A phenylalanine in a loop of the target presents its aromatic ring to two helices of an 88-residue minibinder. The target is receptor-interacting serine/threonine-protein kinase 1-like isoform X1 from the coral Pocillopora verrucosa, and the sequence shown may cover just one domain.

Target sequence: MNYSFKDNSDTADDSPRKRRRSSSPSSSDPERNRSTAAPVKAGVPSNDELEDLSLELGGKWEELGGRLGFNQAAITCFDQDYRGLKKKAFKMLMAWKQREGFKATYKVLCDALCDKKVQCALLAEQFCCE

Starting binder: NHLSRRRLSRRERRKRRIRRQIREAFDYYFENSNLPPDAIIEMIAEHFVEIGVLTRRQARKATRRARRDANGSKHDMMQAFLEAVDAQ

Folding the sequences together gives this model.
Amino acid sequence: MNYSFKDNSDTADDSPRKRRRSSSPSSSDPERNRSTAAPVKAGVPSNDELEDLSLELGGKWEELGGRLGFNQAAITCFDQDYRGLKKKAFKMLMAWKQREGFKATYKVLCDALCDKKVQCALLAEQFCCE
Amino acid sequence: NHLSRRRLSRRERRKRRIRRQIREAFDYYFENSNLPPDAIIEMIAEHFVEIGVLTRRQARKATRRARRDANGSKHDMMQAFLEAVDAQ
């Protein structure tokens, strides 16, 4: 269990705007992305939930990794370092969670799963929605 | 849509999700941060407000309660935090 919070800021300032500088593509509203009627869960997925998801991703794990911000070199490393689609997907998802910390939210995961290049809206509903 | 089978379970699952996330954050940051305990507690509470896990009111109450037990261990501060969140 870990939150990978990589902030080298020396001071615990109370300026939340520094933390909200997000040029990430996850700015879409899930309801606007044709999410199900159920709301997206708040917070960060557990390791067990990510492992359960990894069992169902199949070959989609590579496209999902790209949407979660991994470049092709990183995807290739996951593919070469681990055997089996489940393990490749799980290691990629765990790396994402560790890299993003508090930002590795169900909302980000839902948006990525619903992306047209990934096309896993049923999994997004299953794992990311209430 | 299988809402009926999950209605009571949904409320309880949400509570368990919140508690799990609080425990994970306390465990990680008390082990891996050079910040003093008060700063760690404030950082955790602020981030959970930002990502929608806690309301601002819950976060302020939980922070205040955990700081009252600051003479205790990480576990004591975490339990005080959790109790304040659960007391709703």

Every structure and every effect on binding described here comes from computation, not experiment.

The target's phenylalanine, Phe102, initially rests against Ala25 and Tyr29 on binder helix 1 and His47 and Phe48 on helix 2. The binder's Arg20 and Gln21 hydrogen-bond to the backbone of Val44 in another target loop. Salt bridges join binder Arg14 and Arg17 to target Glu130, binder Arg20 to target Glu49, and binder Glu24 to target Lys97. Each mutant carries substitutions in the binder and is compared with the parent sequence, meaning the best design up to that point.

## Mutant 1: along helix 1

R20H/E24W/A25F sharply decreases predicted affinity. In the parent sequence, Arg20 reaches the target's Val44, Ser46, Glu49 and Tyr106, while Glu24 pairs with target Lys97. The mutant has no reliable modelled placement, so its contacts are unknown. Removing both charges while adding two bulky rings plausibly disrupts this polar patch.

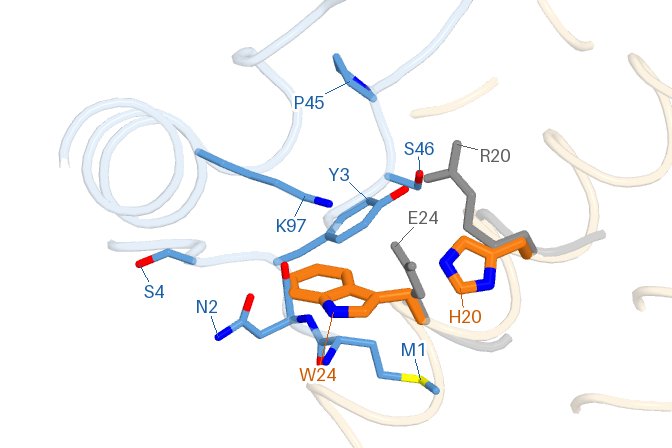
R20H/E24W overlaid on the parent pose, with old side chains in gray, new ones in orange and target residues, including Tyr3, Ser46 and Lys97, in blue. The close-ups each come from a single predicted structure, whose polar contacts are dashed; the description keeps to bonds found in a majority of the models.

## Mutant 2: a charge reversal

Computed binding goes far down with R20E/E46L/E50Q. Neither Glu46 nor Glu50 on binder helix 2 holds a steady target contact, so suspicion falls on position 20, where a glutamate could repel Arg20's former partner, target Glu49. The mutant complex is too uncertain to confirm this.

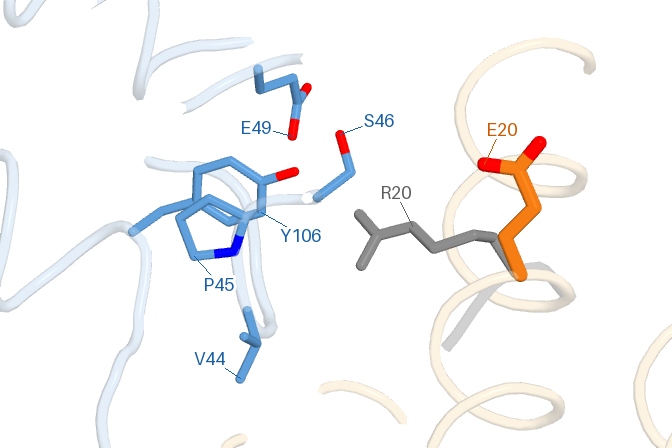
R20E on the parent pose, beside target Val44, Ser46, Glu49 and Tyr106.

## Mutant 3: leucine at position 48

D27N/F48L is predicted to be strongly deleterious. The binder's Asp27 has no consistent partner, whereas Phe48 lies against target Phe102. Branched leucine may fit there less well than a flat ring, but no dependable binding geometry emerges to separate the two substitutions.

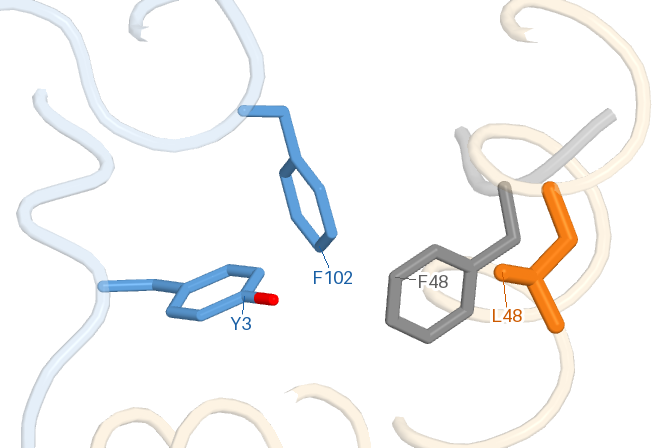
F48L on the parent pose, with target Tyr3 and Phe102.

## Mutant 4: aromatics on two helices

With E24Y/E46T/F48W, predicted affinity is much lower. Tyrosine cannot reproduce Glu24's salt bridge to target Lys97, and tryptophan at 48 may crowd target Phe102. Both explanations are inferred from the parent structure, because this mutant cannot be positioned with confidence.

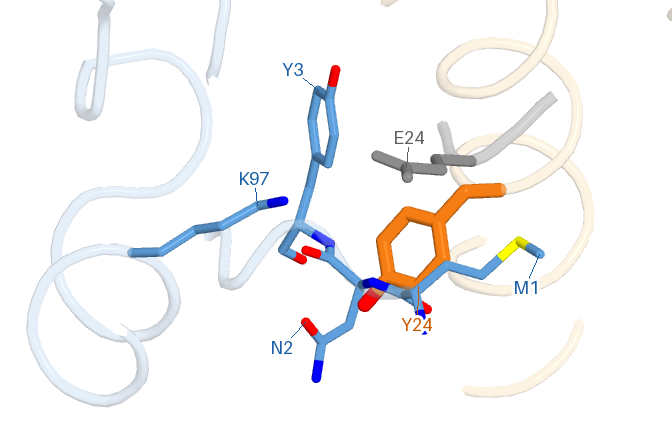
E24Y on the parent pose, near target Met1, Tyr3 and Lys97.

## Mutant 5: helices 2 and 4

I41V/H47M/E50K/A84V is expected to hurt considerably. Of the residues replaced, only His47 steadily touches the target, at Phe102. The mutant's placement is unresolved, and the cause could be flexible methionine, the charge reversal at 50 or altered packing within the binder.

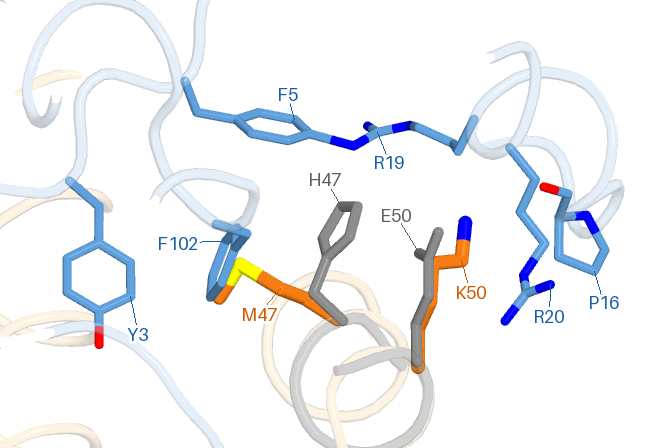
H47M/E50K on the parent pose, with target residues including Arg19, Arg20 and Phe102.

## Mutant 6: a shorter amide and a larger ring

Predicted affinity increases with Q21N/I22V/Y28W/H47L, which becomes the parent sequence. Asn21 keeps glutamine's hydrogen bond to the target's Val44 backbone and now nestles against Val44 instead of Gly43. Trp28 reaches target Phe102, where Tyr28 had no steady contact, and Leu47 meets both Phe102 and target Lys103. Val22 stays out of the interface.

The binder shifts, so that Arg17 hydrogen-bonds to the target's Ala42 backbone, Glu50 pairs with Lys103, and Glu24 leans on Phe102. The salt bridges of binder Arg14 and Glu24 disappear, as does Phe48's contact with Phe102. A broad indole and a nonpolar leucine plausibly suit the target's ring, though no substitution can be credited alone.

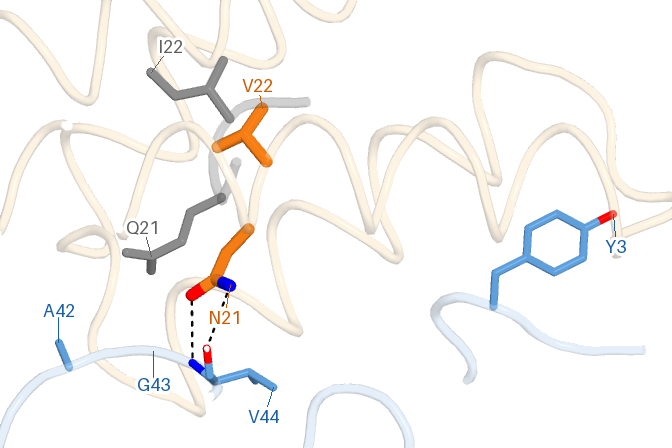
Q21N/I22V with target Tyr3, Ala42, Gly43 and Val44.

## Mutant 7: neighbouring aromatics

R14K/L35M/E46W/L47Y sends computed binding steeply down. The binder's Arg14 now only grazes the target, and Leu35 and Glu46 have no regular partners. Tyrosine may be too large or polar for Leu47's place against target Phe102 and Lys103, although there is no trustworthy mutant complex to inspect.

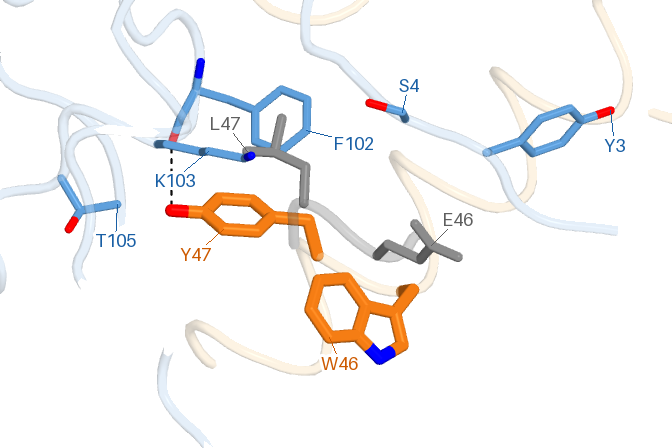
L47Y/E46W on the parent pose, near target Phe102, Lys103 and Thr105.

## Mutant 8: isoleucine at position 21

Predicted affinity is far lower for I18K/N21I/E50D. Ile21 still touches target Gly43 and Val44, but its hydrocarbon side chain cannot make asparagine's hydrogen bond. The shorter Asp50 loses the salt bridge to target Lys103, and Lys18 only brushes target Ala42, where Ile18 had packed. The shifted binder gains a backbone hydrogen bond between Ile51 and target Gly43, apparently too little to compensate.

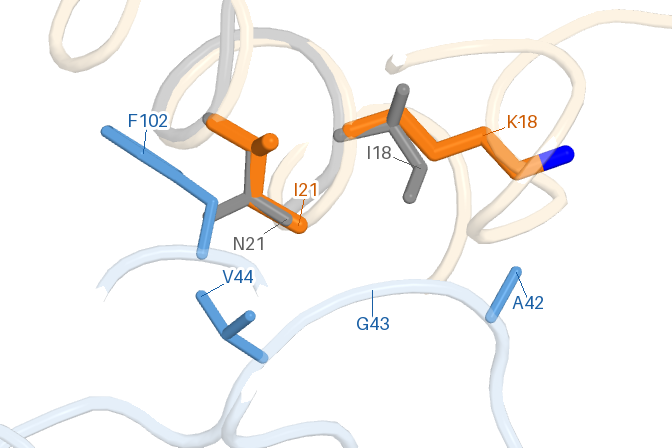
N21I/I18K with target Ala42, Gly43, Val44 and Phe102, the parent overlaid on the mutant pose.

## Mutant 9: lysine at position 24

E24K/P36L/L47F is predicted to be highly deleterious. Binder Glu24 and Leu47 both border target Phe102 in the parent sequence. Lysine might repel the target's Lys97, phenylalanine adds bulk, and removing proline could loosen a binder loop. With the mutant's orientation uncertain, all three remain possibilities.

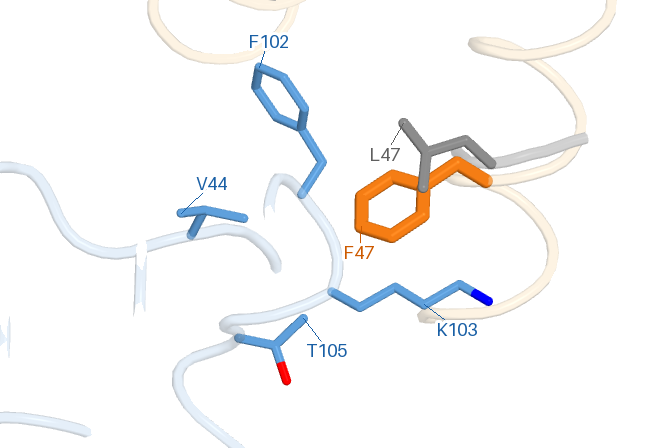
L47F on the parent pose, among target Val44, Phe102, Lys103 and Thr105.

## Mutant 10: scattered substitutions

For N34P/A39E/I51L/R67K, predicted affinity decreases greatly. Among the original residues only Ile51 contacts the target, at Thr105, and the mutant finds no convincing placement. So conservative an interface change explains little, and the backbone restriction imposed by Pro34 may matter too.

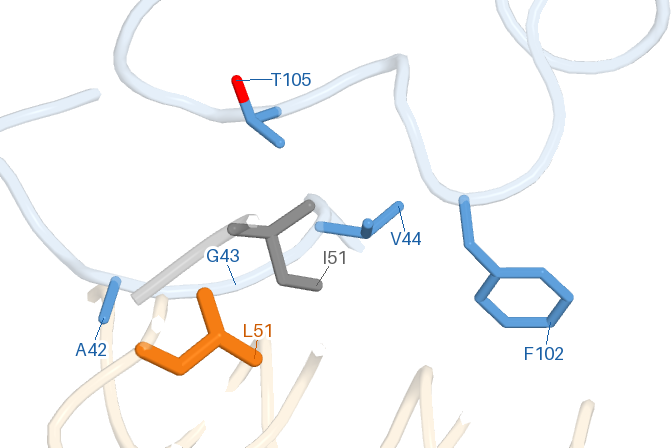
I51L on the parent pose, near target Ala42, Phe102 and Thr105.

## Mutant 11: two phenylalanines

A25F/A39L/L47F is expected to hurt binding badly. Both new rings touch target Phe102, as Ala25 and Leu47 did, while position 39 remains uninvolved. However, position 47 loses target Lys103 and the binder adopts a different pose. The added bulk may be incompatible with the parent arrangement.

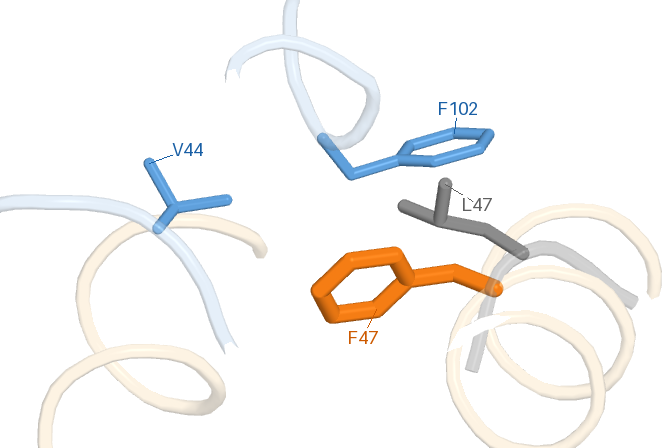
L47F with target Val44 and Phe102, the parent overlaid on the mutant pose.

## Mutant 12: two alanines

Computed binding goes up with F48A/D76A, and both substitutions enter the parent sequence. Phe48 has had no steady target contact since mutant 6, yet the much smaller Ala48 touches target Phe102. Position 76, on helix 4, stays outside the interface.

As the binder shifts, Glu24 regains its salt bridge with target Lys97, Trp28 hydrogen-bonds to the target's Gln98 backbone, and Ile51 meets Phe102. In exchange, Glu24 and Trp28 leave Phe102, and Arg20 loses its salt bridge to target Glu49. Removing the ring may let the helices settle more favorably, although a contribution from D76A cannot be excluded.

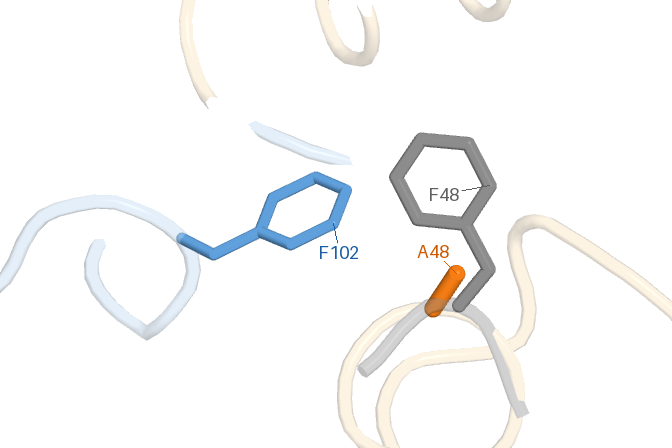
F48A beside target Phe102.

## Mutant 13: leucine at position 20

With R20L/G52N, predicted affinity is much lower. Arg20 hydrogen-bonds to the target's Val44 backbone and lies against Ser46, whereas Leu20 holds no lasting contact and the binder sits differently. Loop position 52 only skims the target before and after, so losing arginine's long polar reach is the likelier cause.

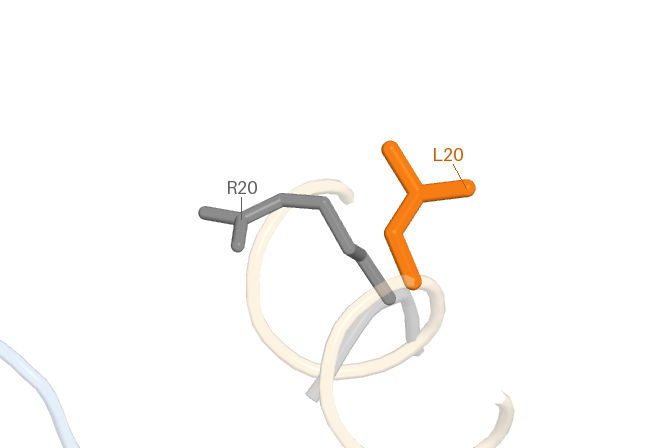
R20L with the parent overlaid on the mutant pose and no target residue near enough to draw.

## Mutant 14: arginines and asparagines

R17D/R20G/N21V/N32V produces a large decrease in predicted affinity. It replaces Arg17, Arg20 and Asn21, which hydrogen-bond to the target backbone at Ala42 and Val44. Asp17 could also repel target Glu130, and glycine may weaken the helix. No reliable complex emerges to distinguish these effects.

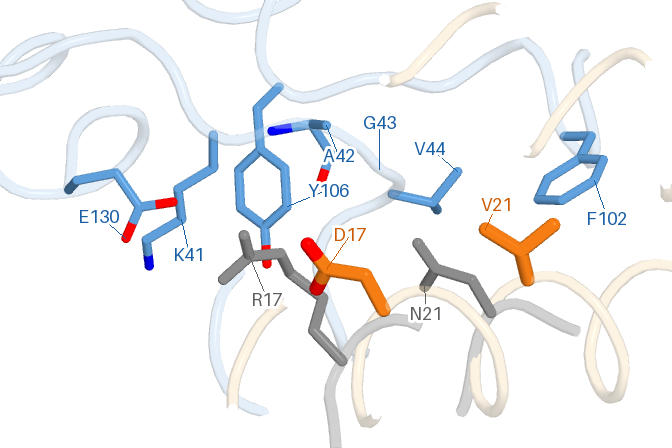
N21V/R17D on the parent pose, with target residues including Lys41, Ala42, Val44 and Glu130.

## Mutant 15: smaller polar side chains

Computed binding goes a long way down for R20K/N21T/W28H/I51T. Lysine keeps Arg20's charge but lacks its spread of hydrogen-bond donors, and Thr21 and His28 may fall short of the target backbone at Val44 and Gln98. Thr51 offers less nonpolar surface to target Phe102 and Thr105. These are chemical inferences, since the mutant's position is undetermined.

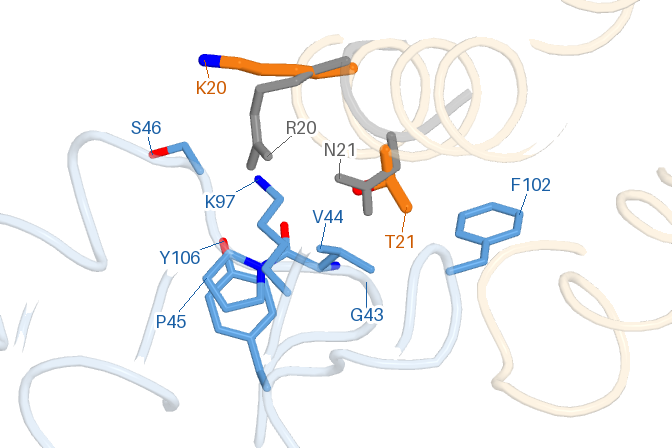
R20K/N21T on the parent pose, near target Gly43, Val44, Ser46 and Lys97.

## Mutant 16: methionine at position 48

R10D/A48M is predicted to be strongly deleterious. Met48 loses alanine's contact with target Phe102, and Asp10 gives up a marginal approach to target Glu130. The binder shifts, separating Asn21 from target Gly43 and breaking Glu24's salt bridge and Trp28's hydrogen bond, while Glu24 returns to Phe102. This undoes gains from mutant 12 and supports the inference that position 48 should be small.

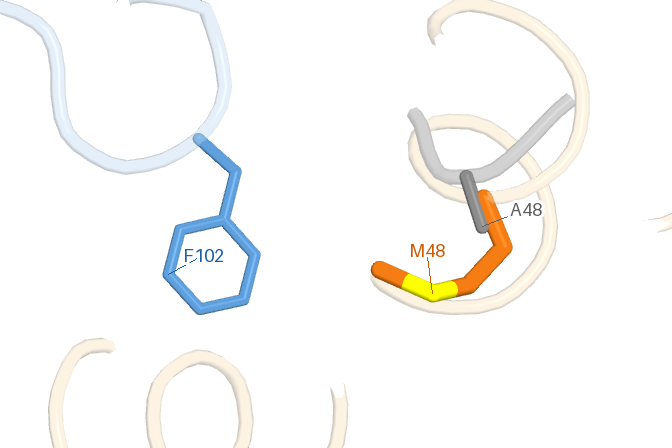
A48M with target Phe102, the parent overlaid on the mutant pose.

## Mutant 17: positions 15, 18 and 45

Predicted affinity is higher with K15I/I18Y/A45G, and all three substitutions are carried forward. None of these positions steadily contacts the target before or after, but the binder shifts. Ala25, Leu47 and Ala48 release target Phe102, Trp28 and Ile40 take it up, and Trp28 also meets target Glu100. The contacts do not reveal why, and the effect may come indirectly through helix packing.

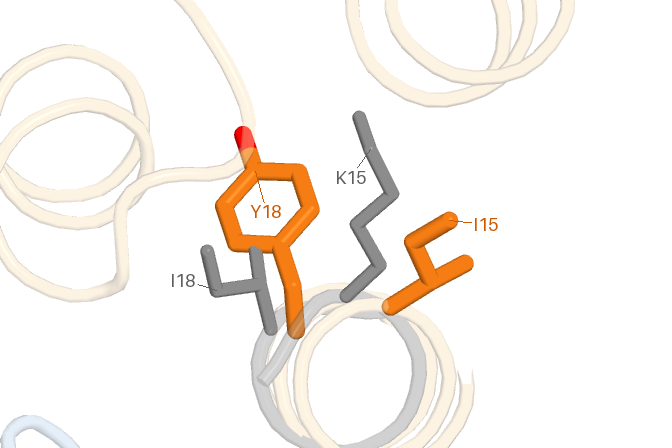
K15I/I18Y, with no target residue near enough to draw.

## Mutant 18: methionine at position 25

S4L/A25M/N34G is expected to hurt substantially. Binder Ser4 and Asn34 lie in loops without steady target partners, and Ala25 is just within reach of target Phe102. The mutant cannot be placed reliably. Crowding at 25 would fit both earlier A25F mutants, though none tests that position alone.

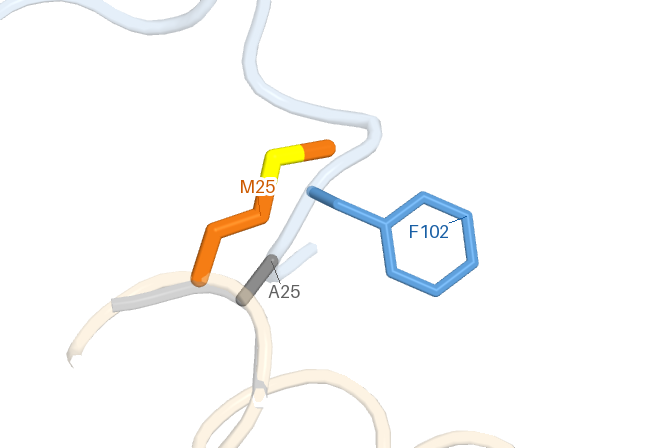
A25M on the parent pose, beside target Phe102.

## The resulting design

The best design is mutant 17, which carries Q21N/I22V/Y28W/H47L, F48A/D76A and K15I/I18Y/A45G. Its predicted affinity is far higher than the starting binder's, and its interface is modelled with confidence.

Final binder: NHLSRRRLSRRERRIRRYRRNVREAFDWYFENSNLPPDAIIEMIGELAVEIGVLTRRQARKATRRARRDANGSKHAMMQAFLEAVDAQ

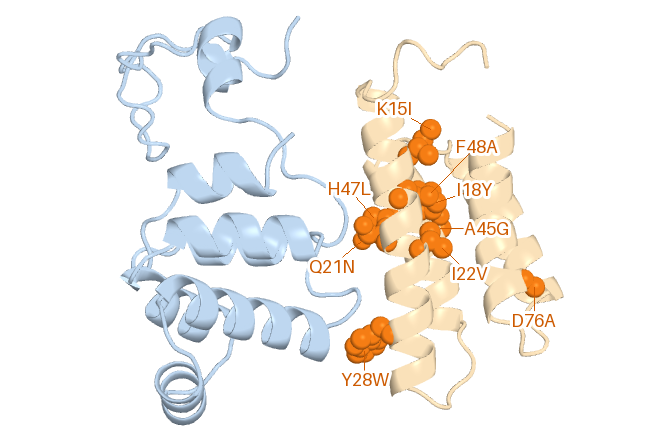
The whole final complex, with the target in pale blue, the binder in pale orange and side chains that differ from the start as orange spheres.

## What this target wants

The predictions favor a polar face on binder helix 1 that hydrogen-bonds to the target's loop backbone: arginine at 17 for Ala42, and arginine at 20 and asparagine at 21 for Val44. Complementary charges support this face, with Arg17 paired to target Glu130 and Glu24 to target Lys97.

Around target Phe102, they favor tryptophan at 28, which both packs against that loop and hydrogen-bonds to the target's Gln98 backbone, together with the binder's nonpolar Ile40 and Met43. Aliphatic Leu47 and Ile51 cover target Ala42, and alanines at 25 and 48 appear to leave room for this arrangement.

The changes to avoid are replacing Arg20, removing the amide at 21, enlarging Ala25 or Ala48, and putting phenylalanine or tyrosine at 47. Each accompanies much lower predicted affinity, though always alongside other substitutions, so these preferences are inferred from combinations.